# Designing a minibinder against a bacterial Hsp90 activator homologue

The target is a bacterial Activator of Hsp90 ATPase homologue 1/2-like C-terminal domain-containing protein.

Target sequence: MQHSVQLHRIFQAPLSRVYRAFVDPHALVKWMAPHGFIVQIEQFEPVVNGQYKIAFCNLSTGKCHGFHGQYLEVIPEQRLRYQDEFDSPDLPGLIQVTIEFKAVSVGTEVWIQQDNLPDAIPVDGCYLGWQECLDLLSLLVTPDIPDE

Starting minibinder sequence: NKFNFSSSASFLFFLFELLRFMRNLEISGGKSIEEIKEIVKEIFPKVSPKILEEFFEEFEEMVEAAEQ

The predicted pose of the binder on its target:
């Protein structure tokens, strides 16, 4: 049995700025990092068939946790789809993530769906991890508002 | 910096939130490392023991690093 996680957020920022935060590695390291970790990017090619290889390194211990995958679909300012690769016998399969972007009256609507989660990965934990990163994304893409 | 275990970004987010939770229990709650491990096993019974063991080792290293 496979599980999925779905998230929906609205960011008070233009579509182009929100989308750029997902495809610019200098922006990505600012929000896709759990607190207490440093992000290292070895490879990041957000184009169809492009690959990514990224690590989260624990600031306290120096231990790095790597993940890698491949982009399946890249439609600028509309959709990103990529597939995380799991090479562990305990976690077989390929986790797929689809991210959709849409301009709305108050900013940018982002829909995230993560599929093919095996039973060993708690769906509630994945949901919480995404929400915490999306909070950092909000801080990145919604800079200080003018005094109006 | 070789990685010992292949993961996904989303799963790593959960596991790192778990590390932070365990550290807060130790610092603010006064729990021993063994008490914290039992709490985590009880809350997340479907996470494999192999995955939990790797995280408990990293948690213990974080505690050790913080002590001096």
């Amino acid at each position: 049995m496979q599980h999925s996680v779905q998230l929906h957020r609205i960011f008070q920022a233009p579509l182009s700025r929100v989308y750029r935060a997902f495809v610019d590695p200098h922006a990505l390291v600012k929000w896709m990092a759990p607190h207490g970790f440093i992000v290292q990017i070895e490879q990041f090619e957000p184009v169809v068939n492009g690959q990514y290889k990224i690590a989260f390194c624990n600031l306290s211990t120096g231990k790095c946790h790597g993940f890698h995958g491949q982009y399946l679909e890249v439609i600028p300012e509309q959709r990103l789809r990529y597939q995380d690769e799991f090479d562990s016998p305990d976690l077989p399969g390929l986790i797929q993530v689809t991210i959709e972007f849409k301009a709305v009256s108050v900013g940018t609507e982002v829909w995230i769906q993560q599929d093919n989660l095996p039973d060993a990965i708690p769906v509630d934990g994945c949901y919480l991890g995404w929400q915490e990163c999306l909070d950092l994304l909000s801080l990145l893409v919604t800079p200080d508002i003018p005094d109006e | 910096n070789k990685f010992n275990f292949s993961s996904s970004a989303s799963f790593l987010f959960f596991l790192f939130e778990l590390l932070r939770f365990m550290r807060n229990l130790e610092i603010s709650g006064g729990k021993s490392i063994e008490e914290i491990k039992e709490i985590v096993k009880e809350i997340f019974p479907k996470v494999s023991p192999k995955i939990l063991e790797e995280f408990f080792e990293e948690f213990e290293e974080m505690v050790e690093a913080a002590e001096q």

Every structure and outcome here is computed, and none comes from measurement.

## 1. Leu15→Phe

What does Leu15→Phe, in the binder's first helix, do to the starting design? Predicted affinity stays about the same. Leucine has no consistent contact with the target, while phenylalanine reaches the target's His65, so an added contact need not bring a gain. The starting design remains the running best.

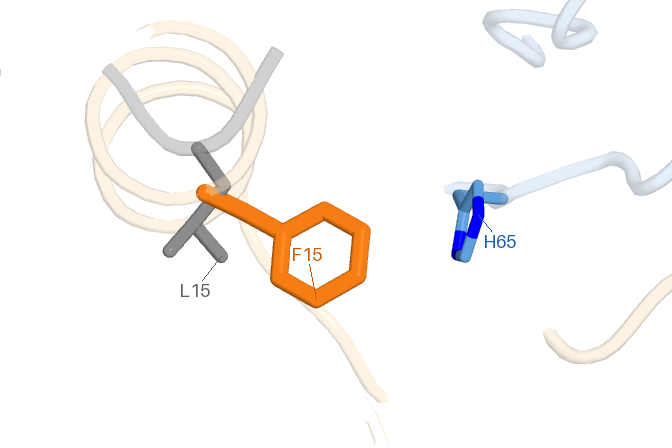
Leu15→Phe beside target His65, with the old side chain gray, the new one orange and the target blue. Dashes in these pictures mark polar contacts in a single prediction; the discussion ignores those that don't recur across predictions.

## 2. Asn1→Gln/Ala9→Gln

How about Asn1→Gln/Ala9→Gln, in the N-terminal loop and first helix? The modelled interface improves, and this mutant becomes the running best. Gln9 keeps alanine's contact with target Phe67 and its backbone hydrogen bond to Asp84, while reaching target Trp130 and hydrogen bonding to Tyr82. A longer side chain with a polar tip seems to suit this aromatic site. However, binder Gln1 also settles against target Glu42, so the credit cannot be assigned.

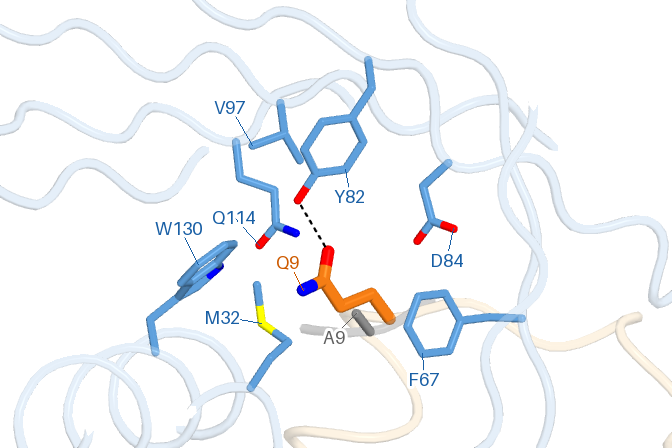
Ala9→Gln among target Phe67, Tyr82, Asp84 and Trp130.

## 3. Phe3→Leu/Ser8→Leu

What follows from Phe3→Leu/Ser8→Leu, both in the N-terminal loop? Predicted affinity decreases sharply, and the pair is dropped. In the running best, Phe3 lies across target Gln40, Ala55, Cys57 and Cys64, and Ser8 against target Phe86. The mutant cannot be placed reliably, so its contacts offer no explanation.

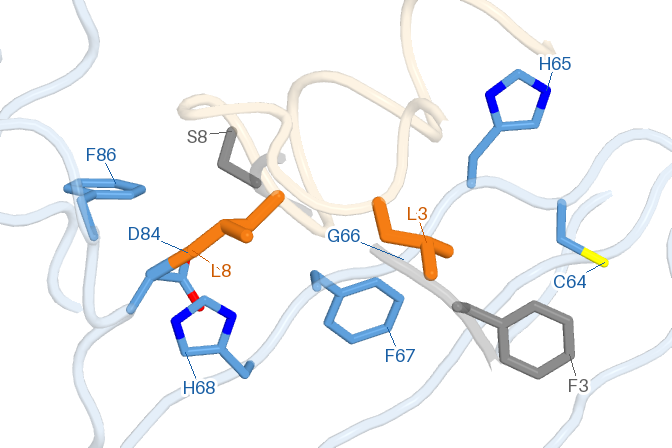
Phe3→Leu/Ser8→Leu near target Cys64, Asp84 and Phe86.

## 4. Glu17→Tyr

Does Glu17→Tyr, in the first helix, make a difference? The modelled interface is about as good as before, and the running best stands. Glutamate touches target Leu128 but sits near the similarly charged Glu132. Tyrosine removes that pairing and rests on target Gly125 and Leu128, which suggests that the repulsion costs little.

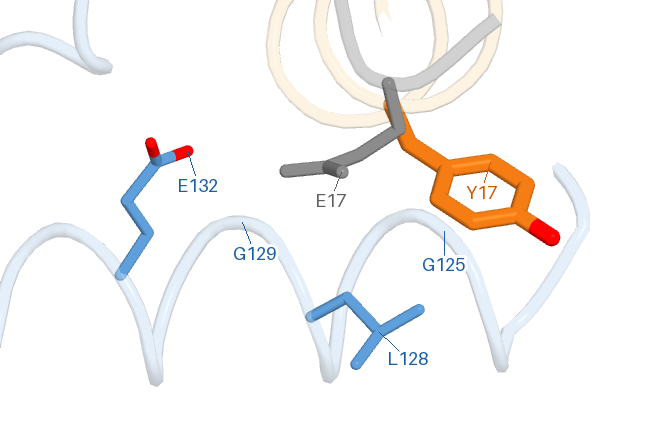
Glu17→Tyr with target Gly125, Leu128 and Glu132.

## 5. Phe13→Tyr/Phe14→Trp

What if Phe13→Tyr/Phe14→Trp enlarges neighboring rings in the first helix? This is predicted to weaken binding, and both phenylalanines stay. Phe13 occupies a largely nonpolar pocket including target Pro34, Phe56, Trp130 and Cys133, while Phe14 covers target Pro122 and Gly125. A buried hydroxyl or a wider ring may fit poorly, but the mutant's placement is too uncertain to tell.

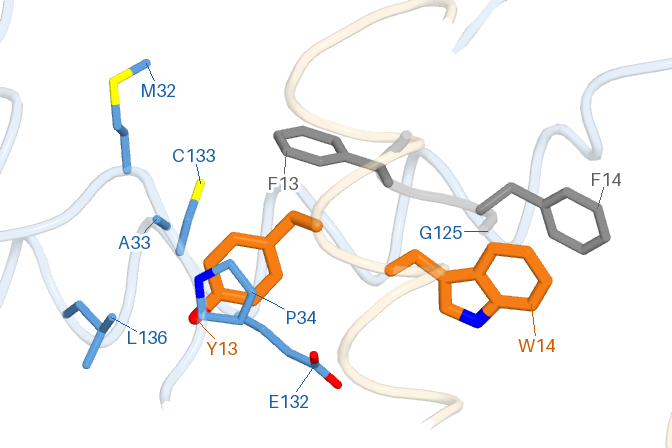
Phe13→Tyr/Phe14→Trp near target Pro34, Gly125 and Cys133.

## 6. Leu12→Met/Glu58→Tyr

How does Leu12→Met/Glu58→Tyr, spanning the first and third helices, fare? It is expected to be a weaker binder and is set aside. Leu12 nestles among target Phe56, His65 and Phe67, and Glu58 hydrogen bonds to target Asn58 and His65. Either arrangement could be disturbed, though no dependable model of the mutant shows which.

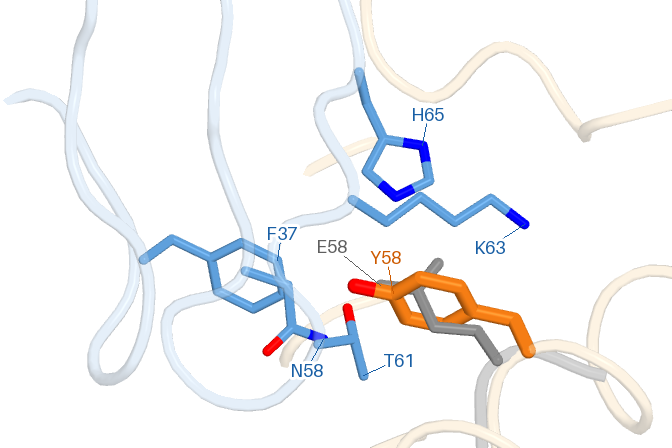
Glu58→Tyr, laid onto the earlier design's pose, with target Asn58, Lys63 and His65.

## 7. Leu12→Gln/Phe14→Met

And Leu12→Gln/Phe14→Met, within the first helix? The pair is predicted to destabilize the complex and is not kept. Glutamine would bring a polar amide into leucine's aromatic surroundings, and methionine would replace the flat ring against target Pro122. Both are plausible costs, but the binding geometry is again unresolved.

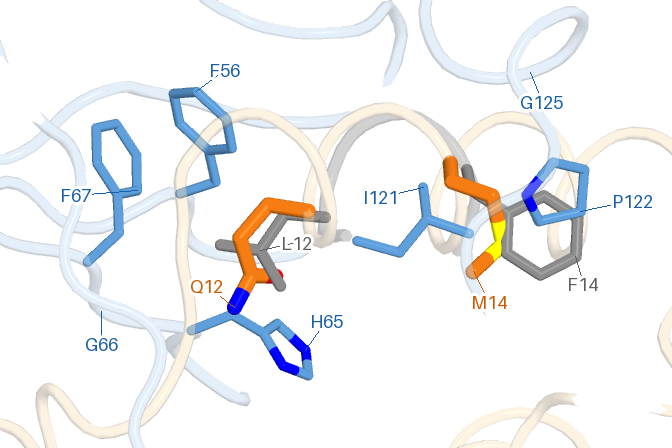
Leu12→Gln/Phe14→Met with target Phe56, His65, Phe67 and Pro122.

## 8. Phe3→Ile/Ser48→Pro

What comes of the loop mutations Phe3→Ile/Ser48→Pro? Predicted affinity increases, and both are carried forward. Ile3 retains target Ala55 and Cys64 from the ring's broader footprint, so an aromatic residue appears unnecessary here. Pro48 grazes target Asp90 and Ala120, where serine had no lasting contact. Proline may stiffen the loop before the third helix, although neither mutation is tested alone.

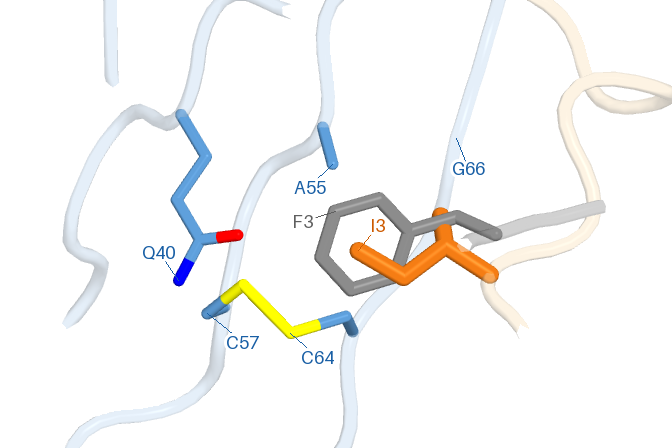
Phe3→Ile beside target Gln40, Ala55, Cys57 and Cys64.

## 9. Ser6→Tyr

How does the N-terminal loop respond to Ser6→Tyr? The modelled interface deteriorates, leaving the running best unchanged. Ser6 lies against target Asp87, their backbones joined by a hydrogen bond, whereas tyrosine only brushes this region. Binder Ser10 also loses a hydrogen bond to target Asp84 and contact with Ile95. The ring seems to disrupt this particular loop arrangement.

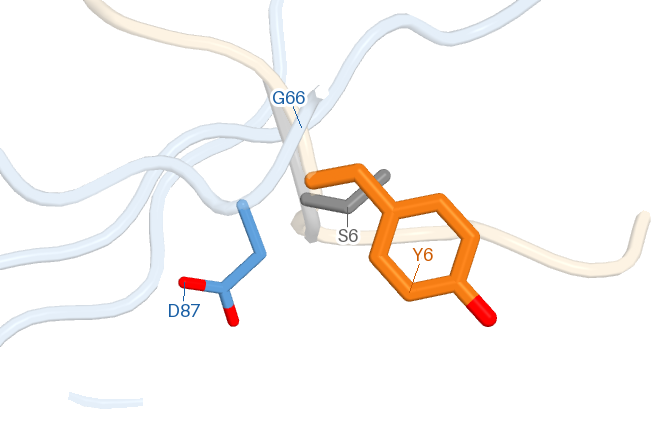
Ser6→Tyr with target Gly66 and Asp87.

## 10. Ser8→Asn/Leu19→Phe

What about Ser8→Asn/Leu19→Phe, in that loop and the first helix? The combination is predicted to weaken binding and is discarded. Asn8 preserves serine's contacts with target Asp84 and Phe86, and Phe19 meets target Phe37 more fully than leucine. Yet binder Ser6 and Ser10 lose backbone hydrogen bonds to target Asp87 and Asp84, respectively, so the cost may lie in displaced neighbors.

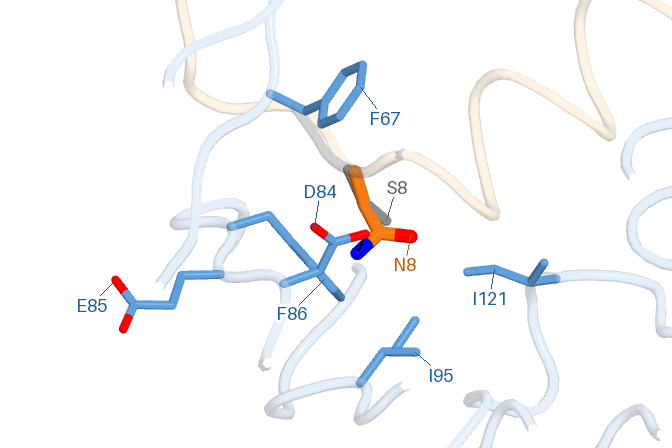
Ser8→Asn near target Asp84 and Phe86.

## 11. Ser7→Tyr/Phe55→Gln

Where does Ser7→Tyr/Phe55→Gln, in the N-terminal loop and third helix, lead? Predicted affinity decreases, so the running best holds. Tyr7 reaches target Ser88 and Leu91 but gives up serine's backbone hydrogen bond with Gly66. Gln55 loses the contact that phenylalanine made with target His65. Either loss might outweigh the new packing.

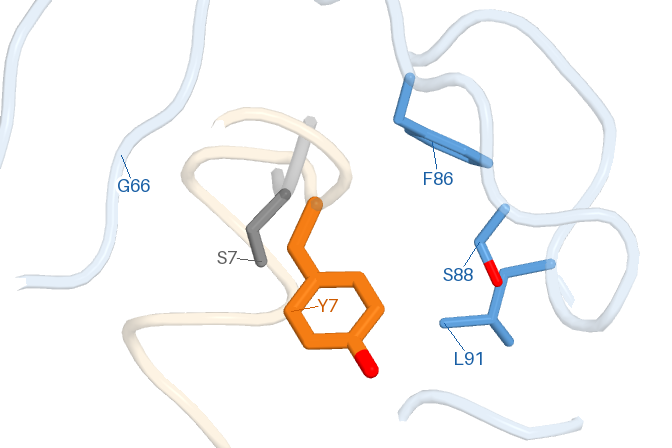
Ser7→Tyr among target Gly66, Phe86, Ser88 and Leu91.

## 12. Phe5→Ser/Ser7→Tyr/Ser10→Ala/Ala65→Leu

What happens when Phe5→Ser/Ser7→Tyr/Ser10→Ala/Ala65→Leu alters the N-terminal loop and the first and third helices together? The set is predicted to stabilize the complex and gives a new running best. Leu65 gains contact with target Thr61, while Ala10 stays against target Ile95 without serine's hydrogen bonds to Asp84 and Gln114.

The loop loosens: Ser5 gives up phenylalanine's broad contacts, Tyr7 only skims the target, and Ser6 leaves target Asp87. These contacts do not readily explain the gain, and no single mutation can claim it.

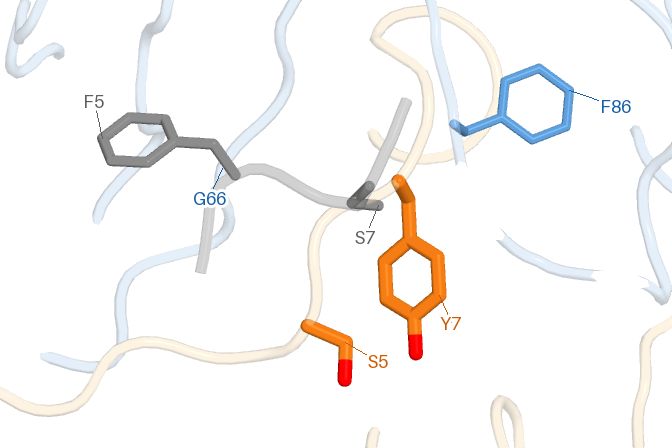
Phe5→Ser/Ser7→Tyr near target Gly66 and Phe86, with the old binder laid onto the new pose.

## 13. Phe16→Ile/Glu17→Tyr

What should we expect from Phe16→Ile/Glu17→Tyr in the first helix? This mutant is expected to be a stronger binder, and both mutations are kept. Ile16 holds target Pro34, Phe37 and Phe56 while releasing His65. Tyr17 touches target Leu128 without glutamate's repulsion from Glu132, and binder Leu19 now meets target Phe37. Glu17→Tyr alone was neutral earlier, which points toward position 16, though the background has since changed.

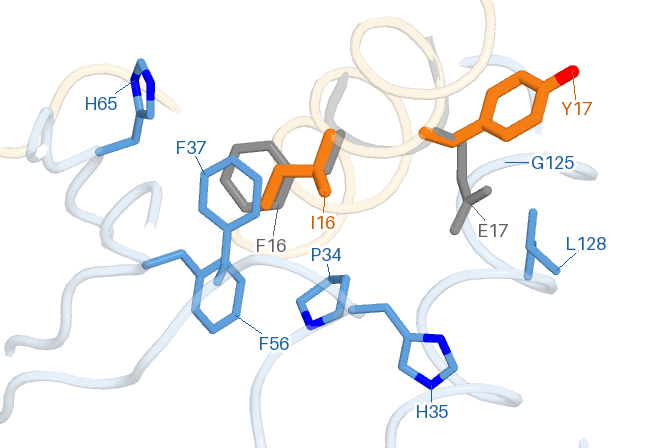
Phe16→Ile/Glu17→Tyr with target Pro34, Phe37, Phe56 and Leu128.

## 14. Ser6→Tyr/Ile16→Ala

How does Ser6→Tyr/Ile16→Ala, in the N-terminal loop and first helix, compare? It is predicted to strengthen binding and becomes the running best. Ala16 still touches target Pro34 and Phe37, though no longer Phe56. Tyr6 rests on target Gly66 in place of a backbone hydrogen bond. Meanwhile binder Asn4 gains a hydrogen bond to the backbone of target Cys64, and binder Arg20 leans against target His35.

The smaller residue at 16 may let the helix settle differently. Tyr6, unfavorable earlier, may be tolerated because the link to target Asp87 is already gone.

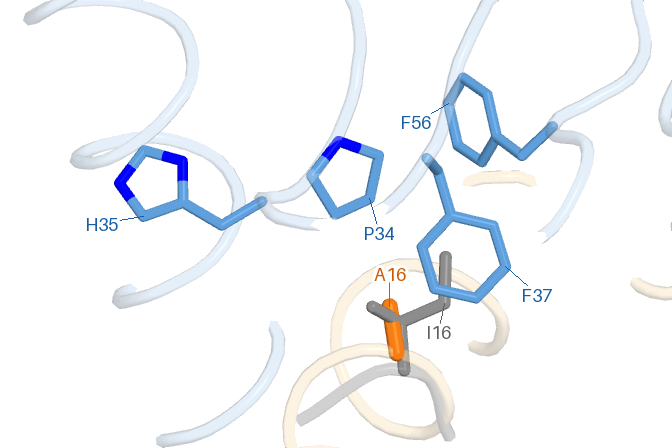
Ile16→Ala beside target Pro34, His35, Phe37 and Phe56.

## 15. Phe11→Ala

What is the effect of Phe11→Ala, in the first helix? The modelled interface improves, and alanine is carried forward. It keeps contact with target Ile121 but loses Leu91. Binder Ser8 gains contact with target Asp84, while binder Val47 leaves target Pro122. Here the gain belongs to one mutation. The contacts alone do not explain it, but the ring may have crowded the interface.

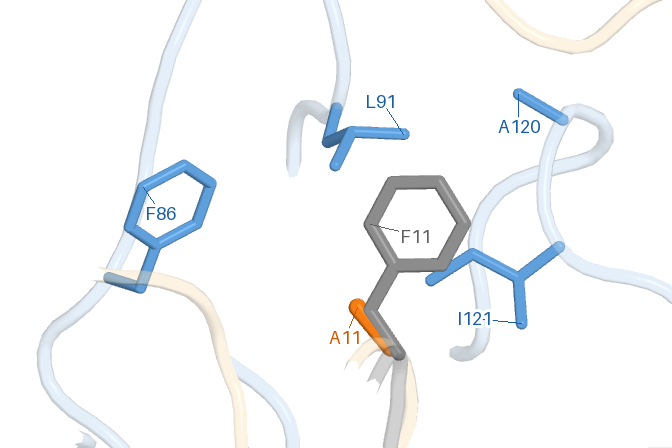
Phe11→Ala among target Phe86, Leu91 and Ile121.

## 16. Asn4→Arg/Glu54→Leu

What if Asn4→Arg/Glu54→Leu changes the charge of the N-terminal loop and third helix? Predicted affinity decreases greatly, and neither is kept. Arg4 retains backbone pairing with target Cys64 but loses asparagine's side-chain hydrogen bond and brings positive charge near target Lys63. Leu54 loses glutamate's faint contact with target His65, and binder Tyr6 and Tyr7 also shed contacts. Repulsion that unsettles the loop is one plausible cause.

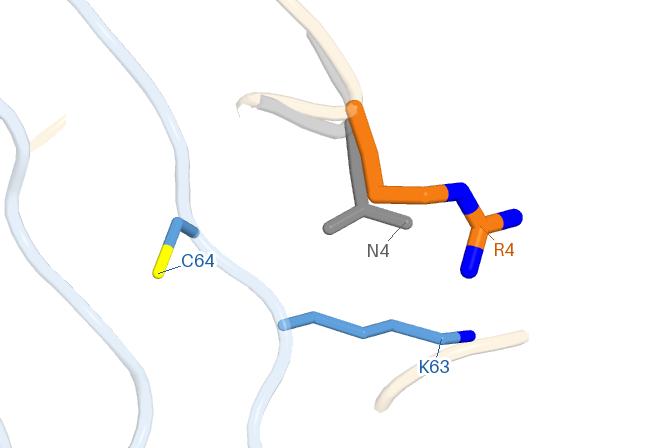
Asn4→Arg with target Lys63 and Cys64.

## 17. Gln1→His/Asn4→Ser

How about Gln1→His/Asn4→Ser, near the N-terminus? Predicted affinity is essentially unchanged, and the running best stays. His1 makes only glancing contact where glutamine had none that lasted. Ser4 keeps the backbone pairing with target Cys64 while losing asparagine's other contacts, suggesting that those are dispensable.

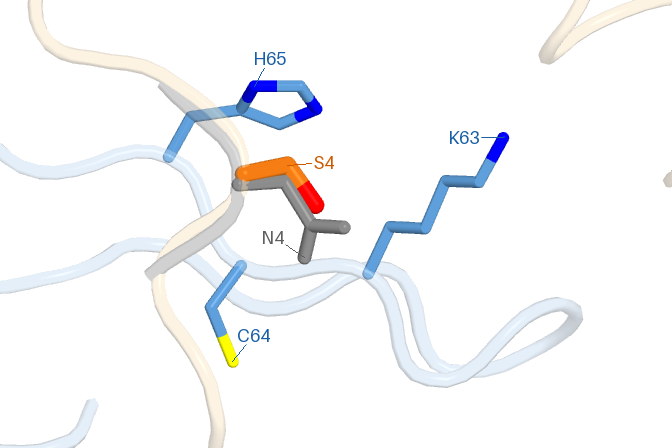
Asn4→Ser near target Lys63, Cys64 and His65.

## 18. Ser5→Thr/Phe13→Leu/Glu54→Asp/Phe55→Tyr

What do the conservative mutations Ser5→Thr/Phe13→Leu/Glu54→Asp/Phe55→Tyr add up to? They are predicted to destabilize the complex and are dropped. In the loop, Thr5 adds backbone pairing with target Cys64. In the third helix, Tyr55 adds a hydrogen bond to target His65 as Asp54 loses touch with it. In the first helix, Leu13 gains target Cys126 but loses Cys133. Leucine may fill that pocket less well, though its effect is not isolated.

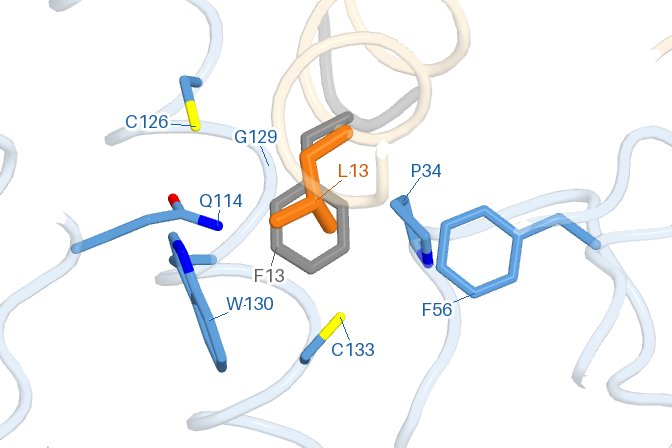
Phe13→Leu among target Pro34, Phe56, Trp130 and Cys133.

## 19. Lys46→Arg/Glu58→Val

What results from Lys46→Arg/Glu58→Val, in a connecting loop and the third helix? The modelled interface deteriorates markedly, and the running best is retained. Arg46 adds a salt bridge to target Asp119, which lysine already touched. Val58, however, loses glutamate's hydrogen bonds to target Asn58 and His65 and its contact with Lys63. Losing that polar network probably outweighs the new bridge.

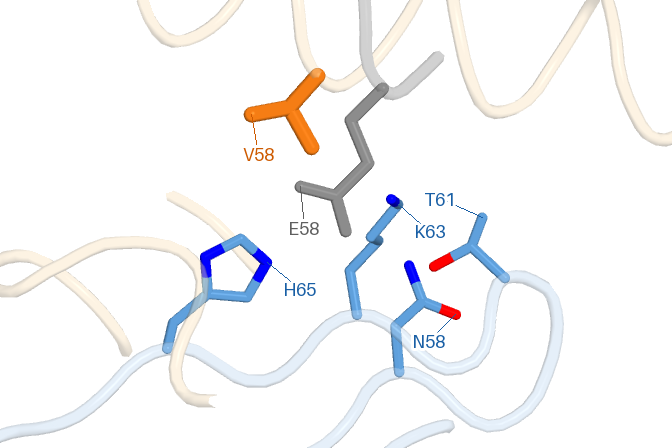
Glu58→Val with target Asn58, Thr61, Lys63 and His65.

## What this target wants from a binder

The overall best is mutant 15, expected to be a far stronger binder than the start, with a confidently modelled interface. It carries Asn1→Gln/Phe3→Ile/Phe5→Ser/Ser6→Tyr/Ser7→Tyr/Ala9→Gln/Ser10→Ala/Phe11→Ala/Phe16→Ala/Glu17→Tyr/Ser48→Pro/Ala65→Leu.

Final sequence: QKINSYYSQAALFFLAYLLRFMRNLEISGGKSIEEIKEIVKEIFPKVPPKILEEFFEEFEEMVELAEQ

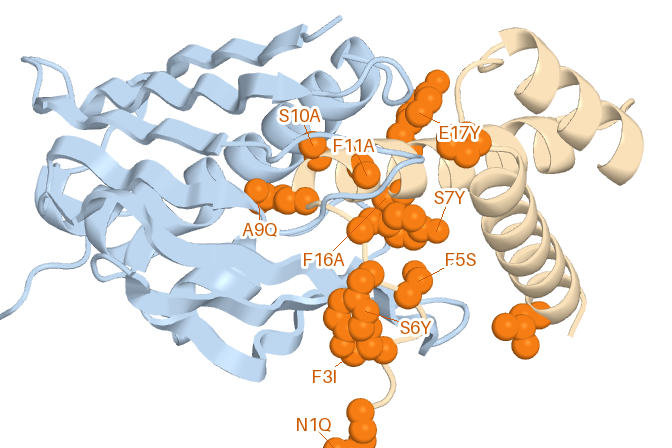
The final complex, with the target pale blue, the binder pale orange and side chains that differ from the start as orange spheres.

The predictions favor a first helix with nonpolar anchors: Leu12 against target Phe56, His65 and Phe67, Phe13 in the pocket lined by target Pro34 and Trp130, and Phe14 over target Pro122. Around them they favor alanine at binder positions 10, 11 and 16, with the cleanest evidence at 11. Polar side chains fit where they have partners, as Gln9 does with target Tyr82, and Arg20 with target His35 and Glu132.

In the N-terminal loop, the favored design pairs the backbone of residues 4, 5 and 7 with target Cys64 and Gly66, and keeps a small serine at 8. Whether tyrosine suits positions 6 and 7 appears to depend on the surrounding sequence. In the third helix, it keeps Glu58 hydrogen bonded to target Asn58 and His65, with Phe55 against target His65 and Leu65 against target Thr61.

The predictions argue against a bulky ring at binder position 11. Less directly, because those mutations came in groups, they also disfavor replacing binder residues 12 to 14, enlarging Ser8, removing the carboxylate of Glu58, or placing positive charge beside target Lys63.